Single-residue changes in a minibinder against a Cloacibacillus eL8/eL30/eS12/Gadd45 domain protein

The target was a ribosomal protein eL8/eL30/eS12/Gadd45 domain-containing protein from Cloacibacillus, or possibly one domain of it: MRACGGEILGTLGMARRAGALLVGQDKVLAALKSGGRYVVFVTCDCAANVTRRLEAAAGRGRADIILIKGTDRAGLGAALGLTAAQTAALPAESGFVKKIHTICDRSDANE

The starting binder had 74 residues: SEDEIVERFVKFGIDNATDRGEAGMRLLEKLRELERQGASLEGLRRVARELSPEEREILRDILENFREEEEAAQ

Co-folded model of the target and the binder:
């Protein structure tokens, strides 16, 4: 599981406002079962059983999972304009995903 | 014991009601209040009677997931 810092939260907020972000375990798991390719985001305090279900779905090669370092449910919620959120997803081909990978890759190169 | 199982279920439910929409957040707050009062089967039944249909469906799904997790831990 890859980990990225909270600097991606702004991009997730934009994705939510654009209507591109799937928010919450119900929508994310349904999307993973539908057979599309996704990038999944989880908070540091995502419920363990939810994380296991997401990992199982991702292990079938349909999704990559990114841990948002230093970010709890309240933090992701705030970035999305919600009280709380623990997981979200984007289609793998989304331009928001490309931007997120660029941000994560830039941070990894500086470490 | 029955009270220990109910306590575990309520904590599980709080964790699993997050990001399930507005009904999930309402359910979460009700479960938090039950936890503060001292989780018991009678208390849980009282909360269940007060739920909207949408909240009840979420709780039913959480209960099913809890049973699966508890069985896997055996």
């Amino acid at each position: 599981m890859r980990a990225c810092g909270g600097e991606i939260l702004g991009t997730l907020g934009m994705a939510r406002r654009a209507g591109a972000l799937l928010v919450g375990q119900d929508k994310v798991l349904a999307a993973l079962k539908s057979g599309g390719r996704y990038v999944v985001f989880v908070t540091c305090d995502c419920a363990a059983n939810v994380t296991r279900r997401l990992e199982a779905a991702a292990g079938r090669g349909r999704a990559d999972i990114i841990l948002i370092k230093g970010t709890d449910r309240a933090g992701l919620g705030a970035a999305l304009g919600l009280t709380a959120a623990q997981t979200a997803a984007l289609p793998a081909e989304s331009g928001f995903v490309k931007k997120i990978h660029t941000i994560c890759d830039r941070s990894d190169a500086n470490e | 014991s029955e009270d220990e199982i109910v306590e575990r279920f309520v904590k599980f439910g709080i964790d699993n009601a997050t990001d399930r929409g507005e009904a999930g957040m309402r359910l979460l707050e009700k479960l938090r209040e039950l936890e503060r009062q001292g989780a018991s089967l009678e208390g849980l039944r009282r909360v269940a009677r007060e739920l909207s249909p949408e909240e009840r469906e979420i709780l039913r799904d959480i209960l099913e997931n809890f049973r699966e997790e508890e069985e896997a831990a055996q």

The site on the target combined helical residues (Gln25, Asp26, Asn49, Val50, Arg52, Arg53 and Arg73), loop residues (Gly24, Ala47 and Thr83 to Gln86) and the strand residue Thr87. The binder met it with helix 1, the loop that follows, and parts of helices 2 and 4. All structures and outcomes described here were computed, and none was measured. Each design was compared with its parent sequence, the best one up to that point.

1. Phe12→Thr changed a helix 1 residue that rested against target Asn49. The design ranked far worse and could not be placed on the target with confidence. A short, β-branched side chain probably covered Asn49 poorly and may also have weakened the helix.

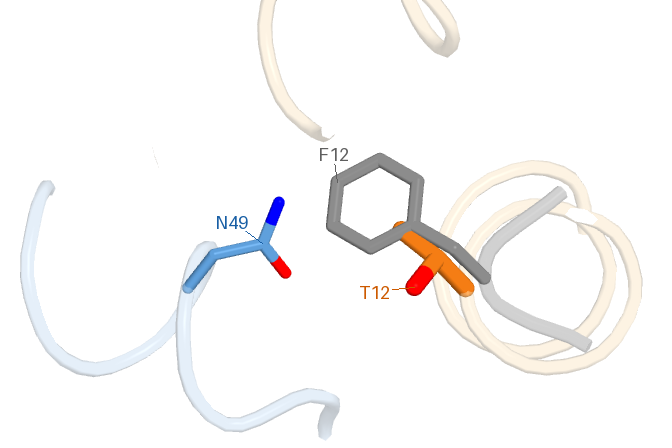
Phe12→Thr beside target Asn49, with the old side chain in gray, the new one in orange and target residues in blue. Here and below, any dashes link polar atoms that lie close in one sampled model; the description keeps to bonds found in a majority of the models.

2. Thr18→Asp altered the binder loop, where threonine hydrogen-bonded to target Arg73 and lay against Arg73 and Ala84. This design ranked far better and became the parent sequence. Asp18 kept the packing, formed a salt bridge with Arg73 and hydrogen-bonded to target Gln86. Nearby, new hydrogen bonds joined the backbone of binder Asp15 to Gln86 and binder Asp19 to the backbone of target Gln25, while binder Asn16 lost its backbone bond to Gln25. The short carboxylate probably both matched the arginine's charge and seated the loop.

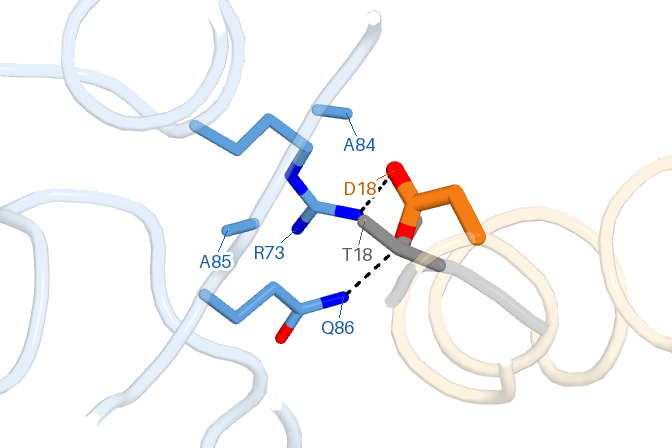
Thr18→Asp with target Arg73, Ala84, Ala85 and Gln86.

3. Phe12→Asn put an amide in place of the ring against target Asn49, and the design ranked worse. Asn12 made no lasting contact, and binder Met25 came away from target Thr83. New hydrogen bonds from binder Asn16 and Asp19 to target Gln25 did not compensate, suggesting that nonpolar packing at position 12 mattered.

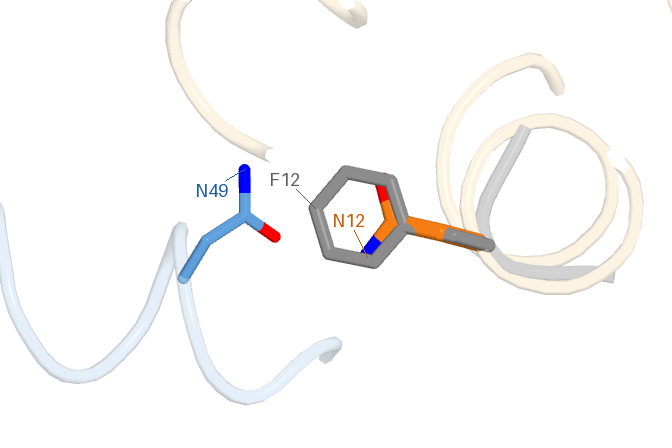
Phe12→Asn near target Asn49.

4. Asp18→Glu lengthened the loop acid that contacted target Arg73, Ala84 and Gln86. The result ranked far worse. Glu18 retained the Arg73 salt bridge and Ala84 packing, but both it and the backbone of binder Asp15 lacked the earlier hydrogen bonds to Gln86. Charge alone was apparently insufficient, and the extra methylene may have displaced the loop.

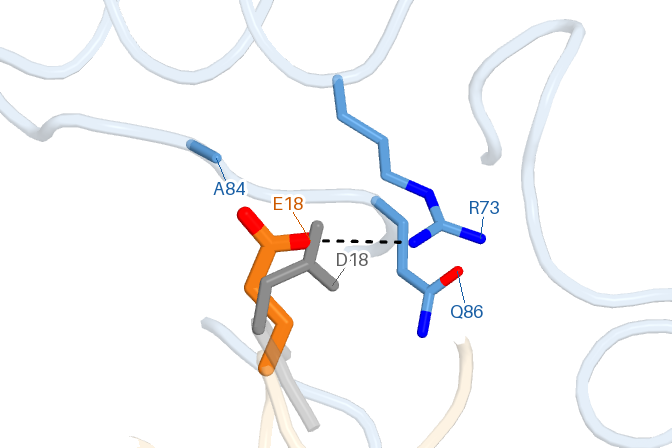
Asp18→Glu with target Arg73, Ala84 and Gln86.

5. Met25→Val shortened the helix 2 side chain lying on target Thr83. The ranking was essentially unchanged, and methionine was kept. Valine reached Thr83 too, so a smaller nonpolar group seemed adequate there.

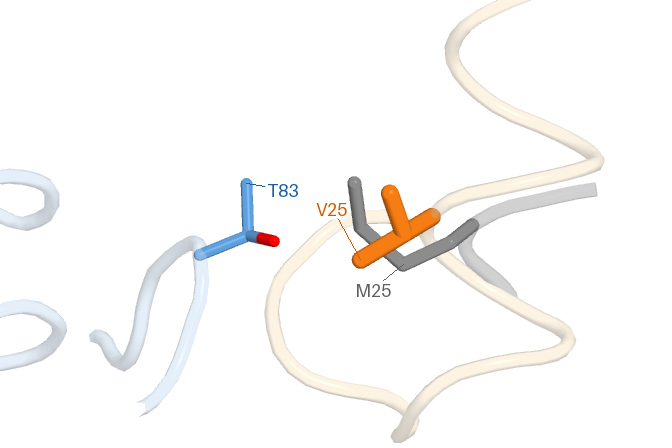
Met25→Val beside target Thr83.

6. Asn16→His replaced the helix 1 amide that hydrogen-bonded to target Asn49. The design ranked far worse, with no reliable binding arrangement predicted. The larger ring may have been unable to reproduce that bond in the space available.

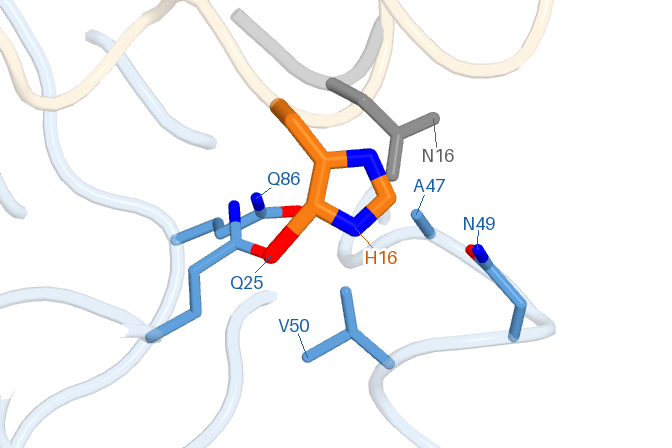
Asn16→His among target Gln25, Ala47, Asn49, Val50 and Gln86.

7. Asn16→Ile exchanged the same partner of target Asn49 for a hydrocarbon side chain. It ranked far worse than the parent sequence. Ile16 touched target Val50, but this packing was apparently a poor substitute for a well-placed hydrogen bond.

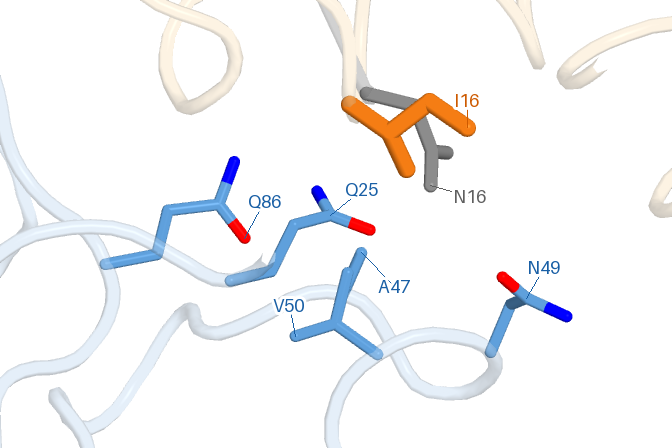
Asn16→Ile among target Gln25, Ala47, Asn49, Val50 and Gln86.

8. Asp61→Asn neutralized a helix 4 residue that formed a salt bridge with target Arg53. This design ranked worse. Asn61 only grazed target Asp26, while Arg53 gained a hydrogen bond with binder Asn65. The neutral bond probably did not make up for the charge pair.

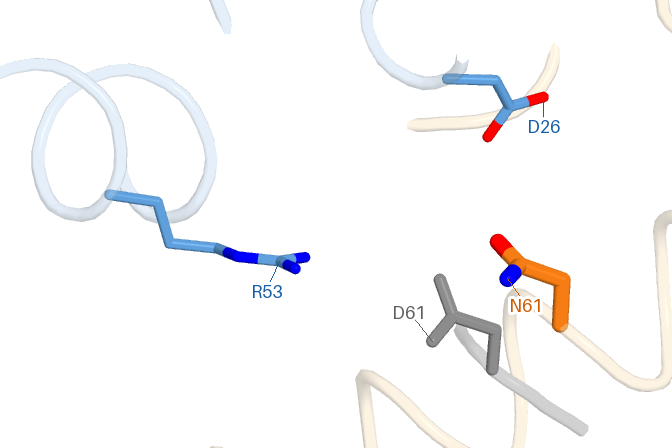
Asp61→Asn with target Asp26 and Arg53.

9. Asp19→Leu changed a loop residue that sat against target Gly24 and Gln86 and hydrogen-bonded to the backbones of Gln25 and Gln86. The ranking was far worse, and the modelled complex was uncertain. Leucine's side chain cannot accept hydrogen bonds and would presumably leave those backbone groups unpaired.

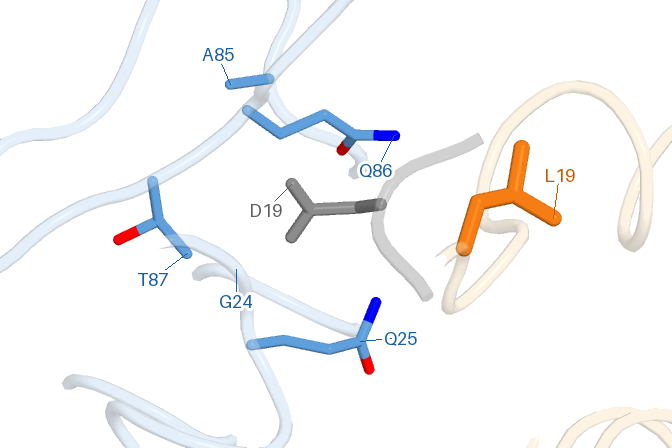
Asp19→Leu, with the variant superposed on the earlier design's pose, near target Gly24, Gln25, Ala85, Gln86 and Thr87.

10. Asp18→Ser substituted a hydroxyl for the carboxylate bonded to target Arg73 and Gln86. The design ranked far worse. Ser18 made only glancing contact with Arg73 and Ala84, and binder Asp15 and Asp19 both lost hydrogen bonds to Gln86. Serine seemed to lack the reach and charge to hold the loop in place.

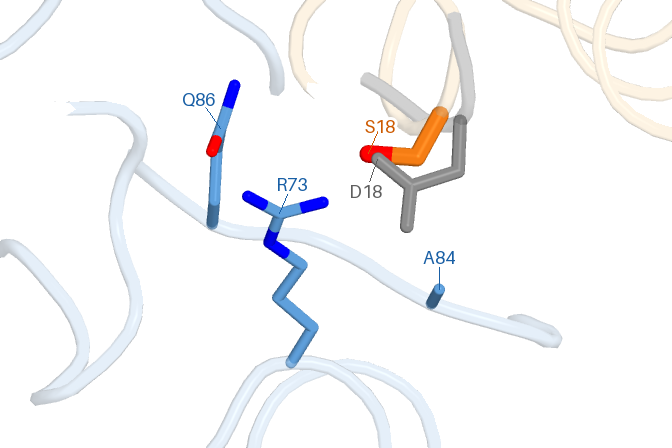
Asp18→Ser with target Arg73, Ala84 and Gln86.

11. Glu69→Asn altered the helix 4 acid that leaned on target Asn49 and paired with target Arg52. It ranked far worse. Asn69 hydrogen-bonded to Arg52, but the salt bridge and the Asn49 packing were gone, so lost charge and lost length may both have contributed.

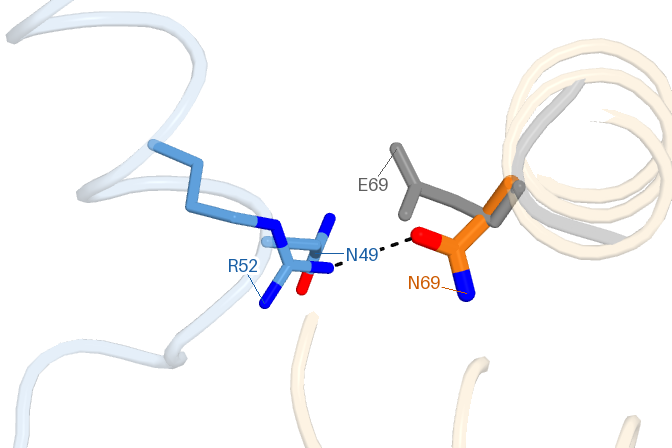
Glu69→Asn, with the old binder superposed on the new pose, beside target Asn49 and Arg52.

12. Asp18→Trp introduced an indole where aspartate had engaged target Arg73, Ala84 and Gln86. The design ranked worse. Trp18 lay against Arg73 and Ala84 and bonded through its backbone to target Gln25, but lacked the salt bridge and the Gln86 bond. Its broad surface may explain why it cost less than glutamate or serine.

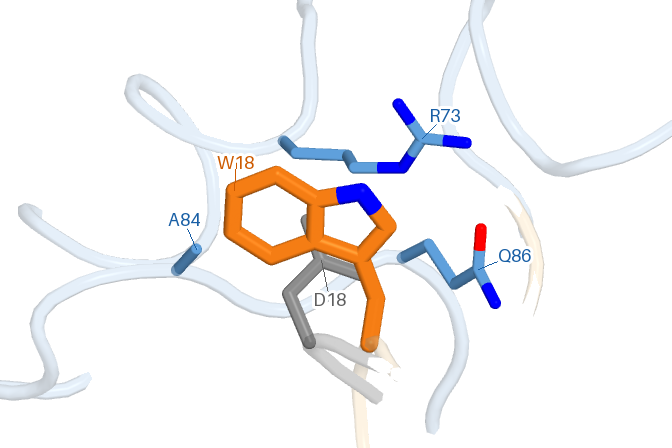
Asp18→Trp with target Arg73, Ala84 and Gln86.

13. Ile14→Phe enlarged a helix 1 residue that had no consistent contact with the target. The result ranked worse. Phe14 merely brushed target Arg73, and binder Asn16 and Arg20 gained hydrogen bonds to target Gln25. These contacts did not explain the decline.

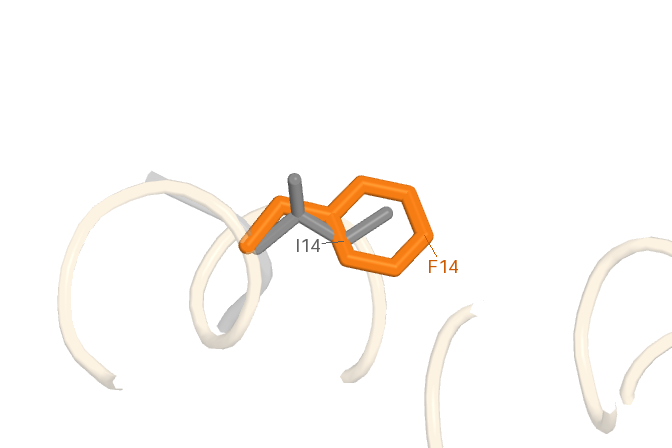
Ile14→Phe, with no target residue near enough to be drawn.

14. Met25→Arg placed a positive charge where methionine touched target Thr83, and the design ranked worse. Arg25 found no stable partner, and binder Asp18 lost its packing with target Ala84. Together with the valine result, this suggested a preference for a nonpolar side chain beside Thr83.

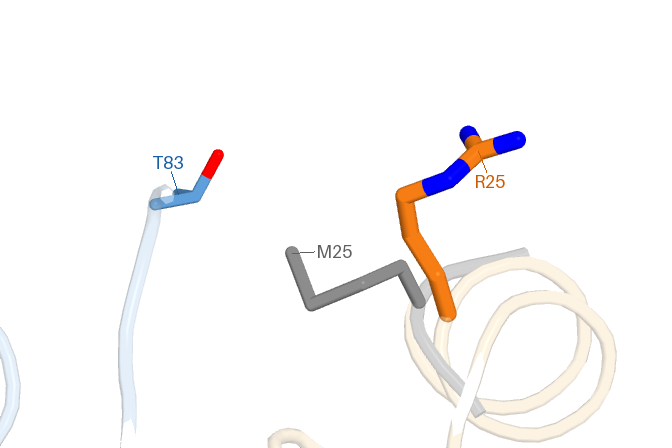
Met25→Arg near target Thr83.

15. Asp19→Asn kept the size but removed the charge of the residue bonded to the backbones of target Gln25 and Gln86. The design ranked far worse. Asn19 retained only the contact with target Gly24. Because an amide swaps one acceptor oxygen for a donor, the site probably required the full carboxylate.

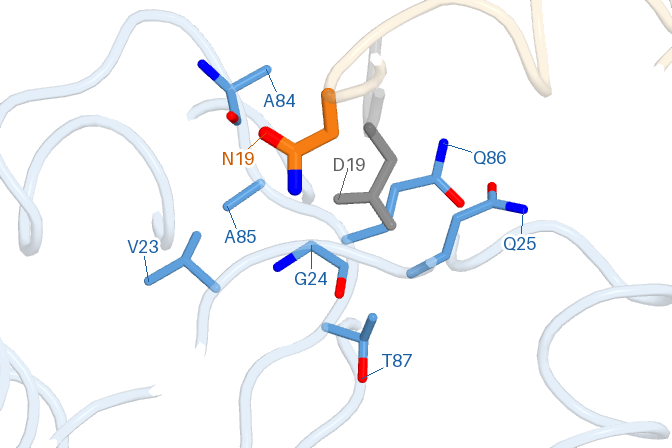
Asp19→Asn among target Val23 to Gln25 and Ala84 to Thr87.

16. Asp19→Glu kept the charge but extended the side chain bridging the same target backbone groups. It ranked far worse and yielded no dependable model of the complex. The carboxylate apparently had to sit at aspartate's distance from the binder loop.

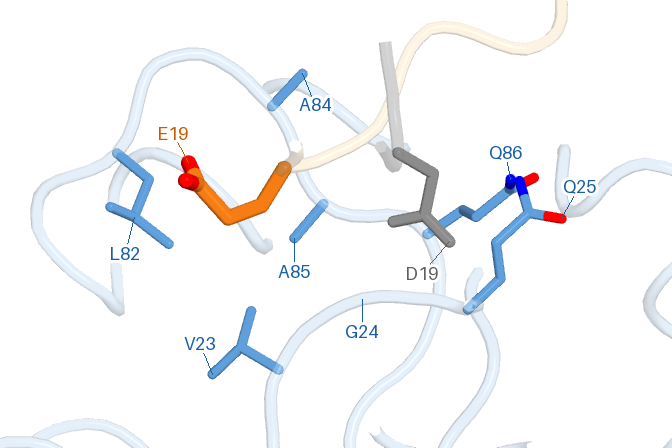
Asp19→Glu among target Val23 to Gln25, Leu82 and Ala84 to Gln86.

17. Asp15→Tyr replaced a helix 1 residue that formed a salt bridge with target Arg73 and used its backbone to bond to Arg73 and Gln86. This design ranked far worse, and its position on the target was unresolved. Lost charge pairing, the ring's bulk or both could have been responsible.

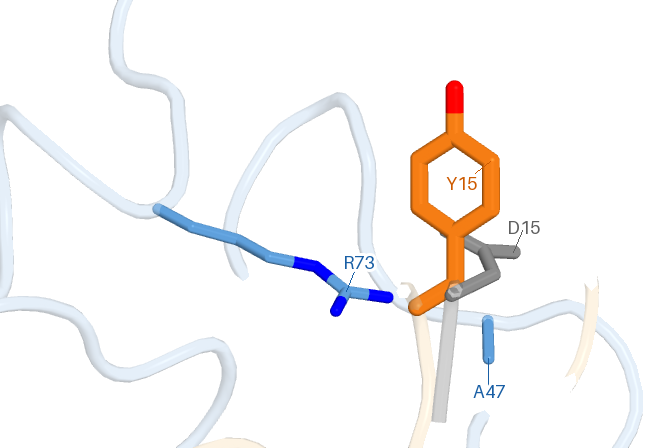
Asp15→Tyr with target Ala47 and Arg73.

18. Glu69→Lys reversed the charge of the residue contacting target Asn49 and Arg52. The ranking was far worse, and no convincing binding mode emerged. Lysine would be expected to repel Arg52, in keeping with a need for an acid here.

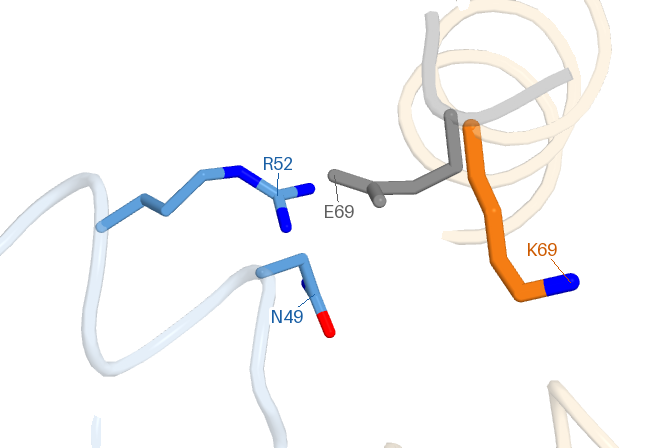
Glu69→Lys beside target Asn49 and Arg52.

19. Phe12→Leu traded the ring on target Asn49 for an aliphatic side chain. The design ranked far better, and the change was kept. Leu12 still rested on Asn49, binder Asn65 gained a hydrogen bond to that residue, and binder Asp19 gained packing and a hydrogen bond with target Thr87. Leucine is smaller than phenylalanine, yet more hydrophobic and better suited to helices than threonine or asparagine, and may have let the binder settle closer without losing the contact.

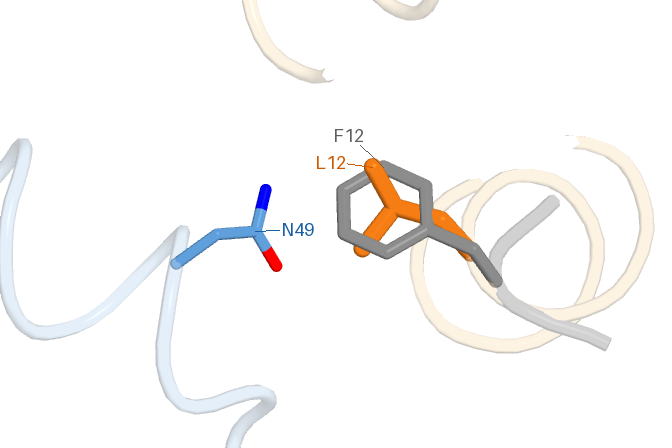
Phe12→Leu beside target Asn49.

The best design carried Phe12→Leu + Thr18→Asp, ranked far better than the starting binder and had a confidently predicted interface: SEDEIVERFVKLGIDNADDRGEAGMRLLEKLRELERQGASLEGLRRVARELSPEEREILRDILENFREEEEAAQ

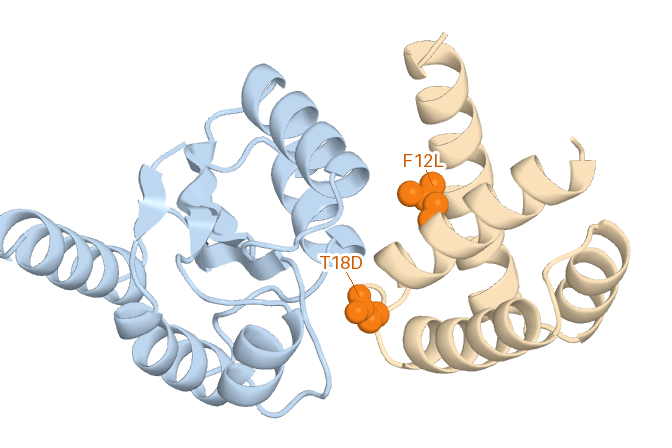
The final complex, with the target in pale blue, the binder in pale orange and the side chains that differ from the start as orange spheres.

Overall, the predictions favored a binder that met the three arginines of the site with acids: Asp15 and Asp18 for target Arg73, Asp61 for Arg53, and Glu69 for Arg52. In the binder loop they favored aspartate specifically, at position 18 to link target Arg73 and Gln86, and at position 19 to bond to the backbones of target Gln25, Gln86 and Thr87. Around target Asn49 they favored a medium-sized hydrophobic residue, leucine, at binder position 12 and a small hydrogen-bonding amide, asparagine, at 16. Binder position 25 accepted either methionine or valine against target Thr83. Binder Arg20 paired with target Asp26 and binder Asn65 bonded to target Asn49, but neither was varied. The predictions disfavored neutralizing or reversing the interface acids, lengthening either loop aspartate, and placing small polar residues at 12, phenylalanine at 14, histidine or isoleucine at 16, or arginine at 25.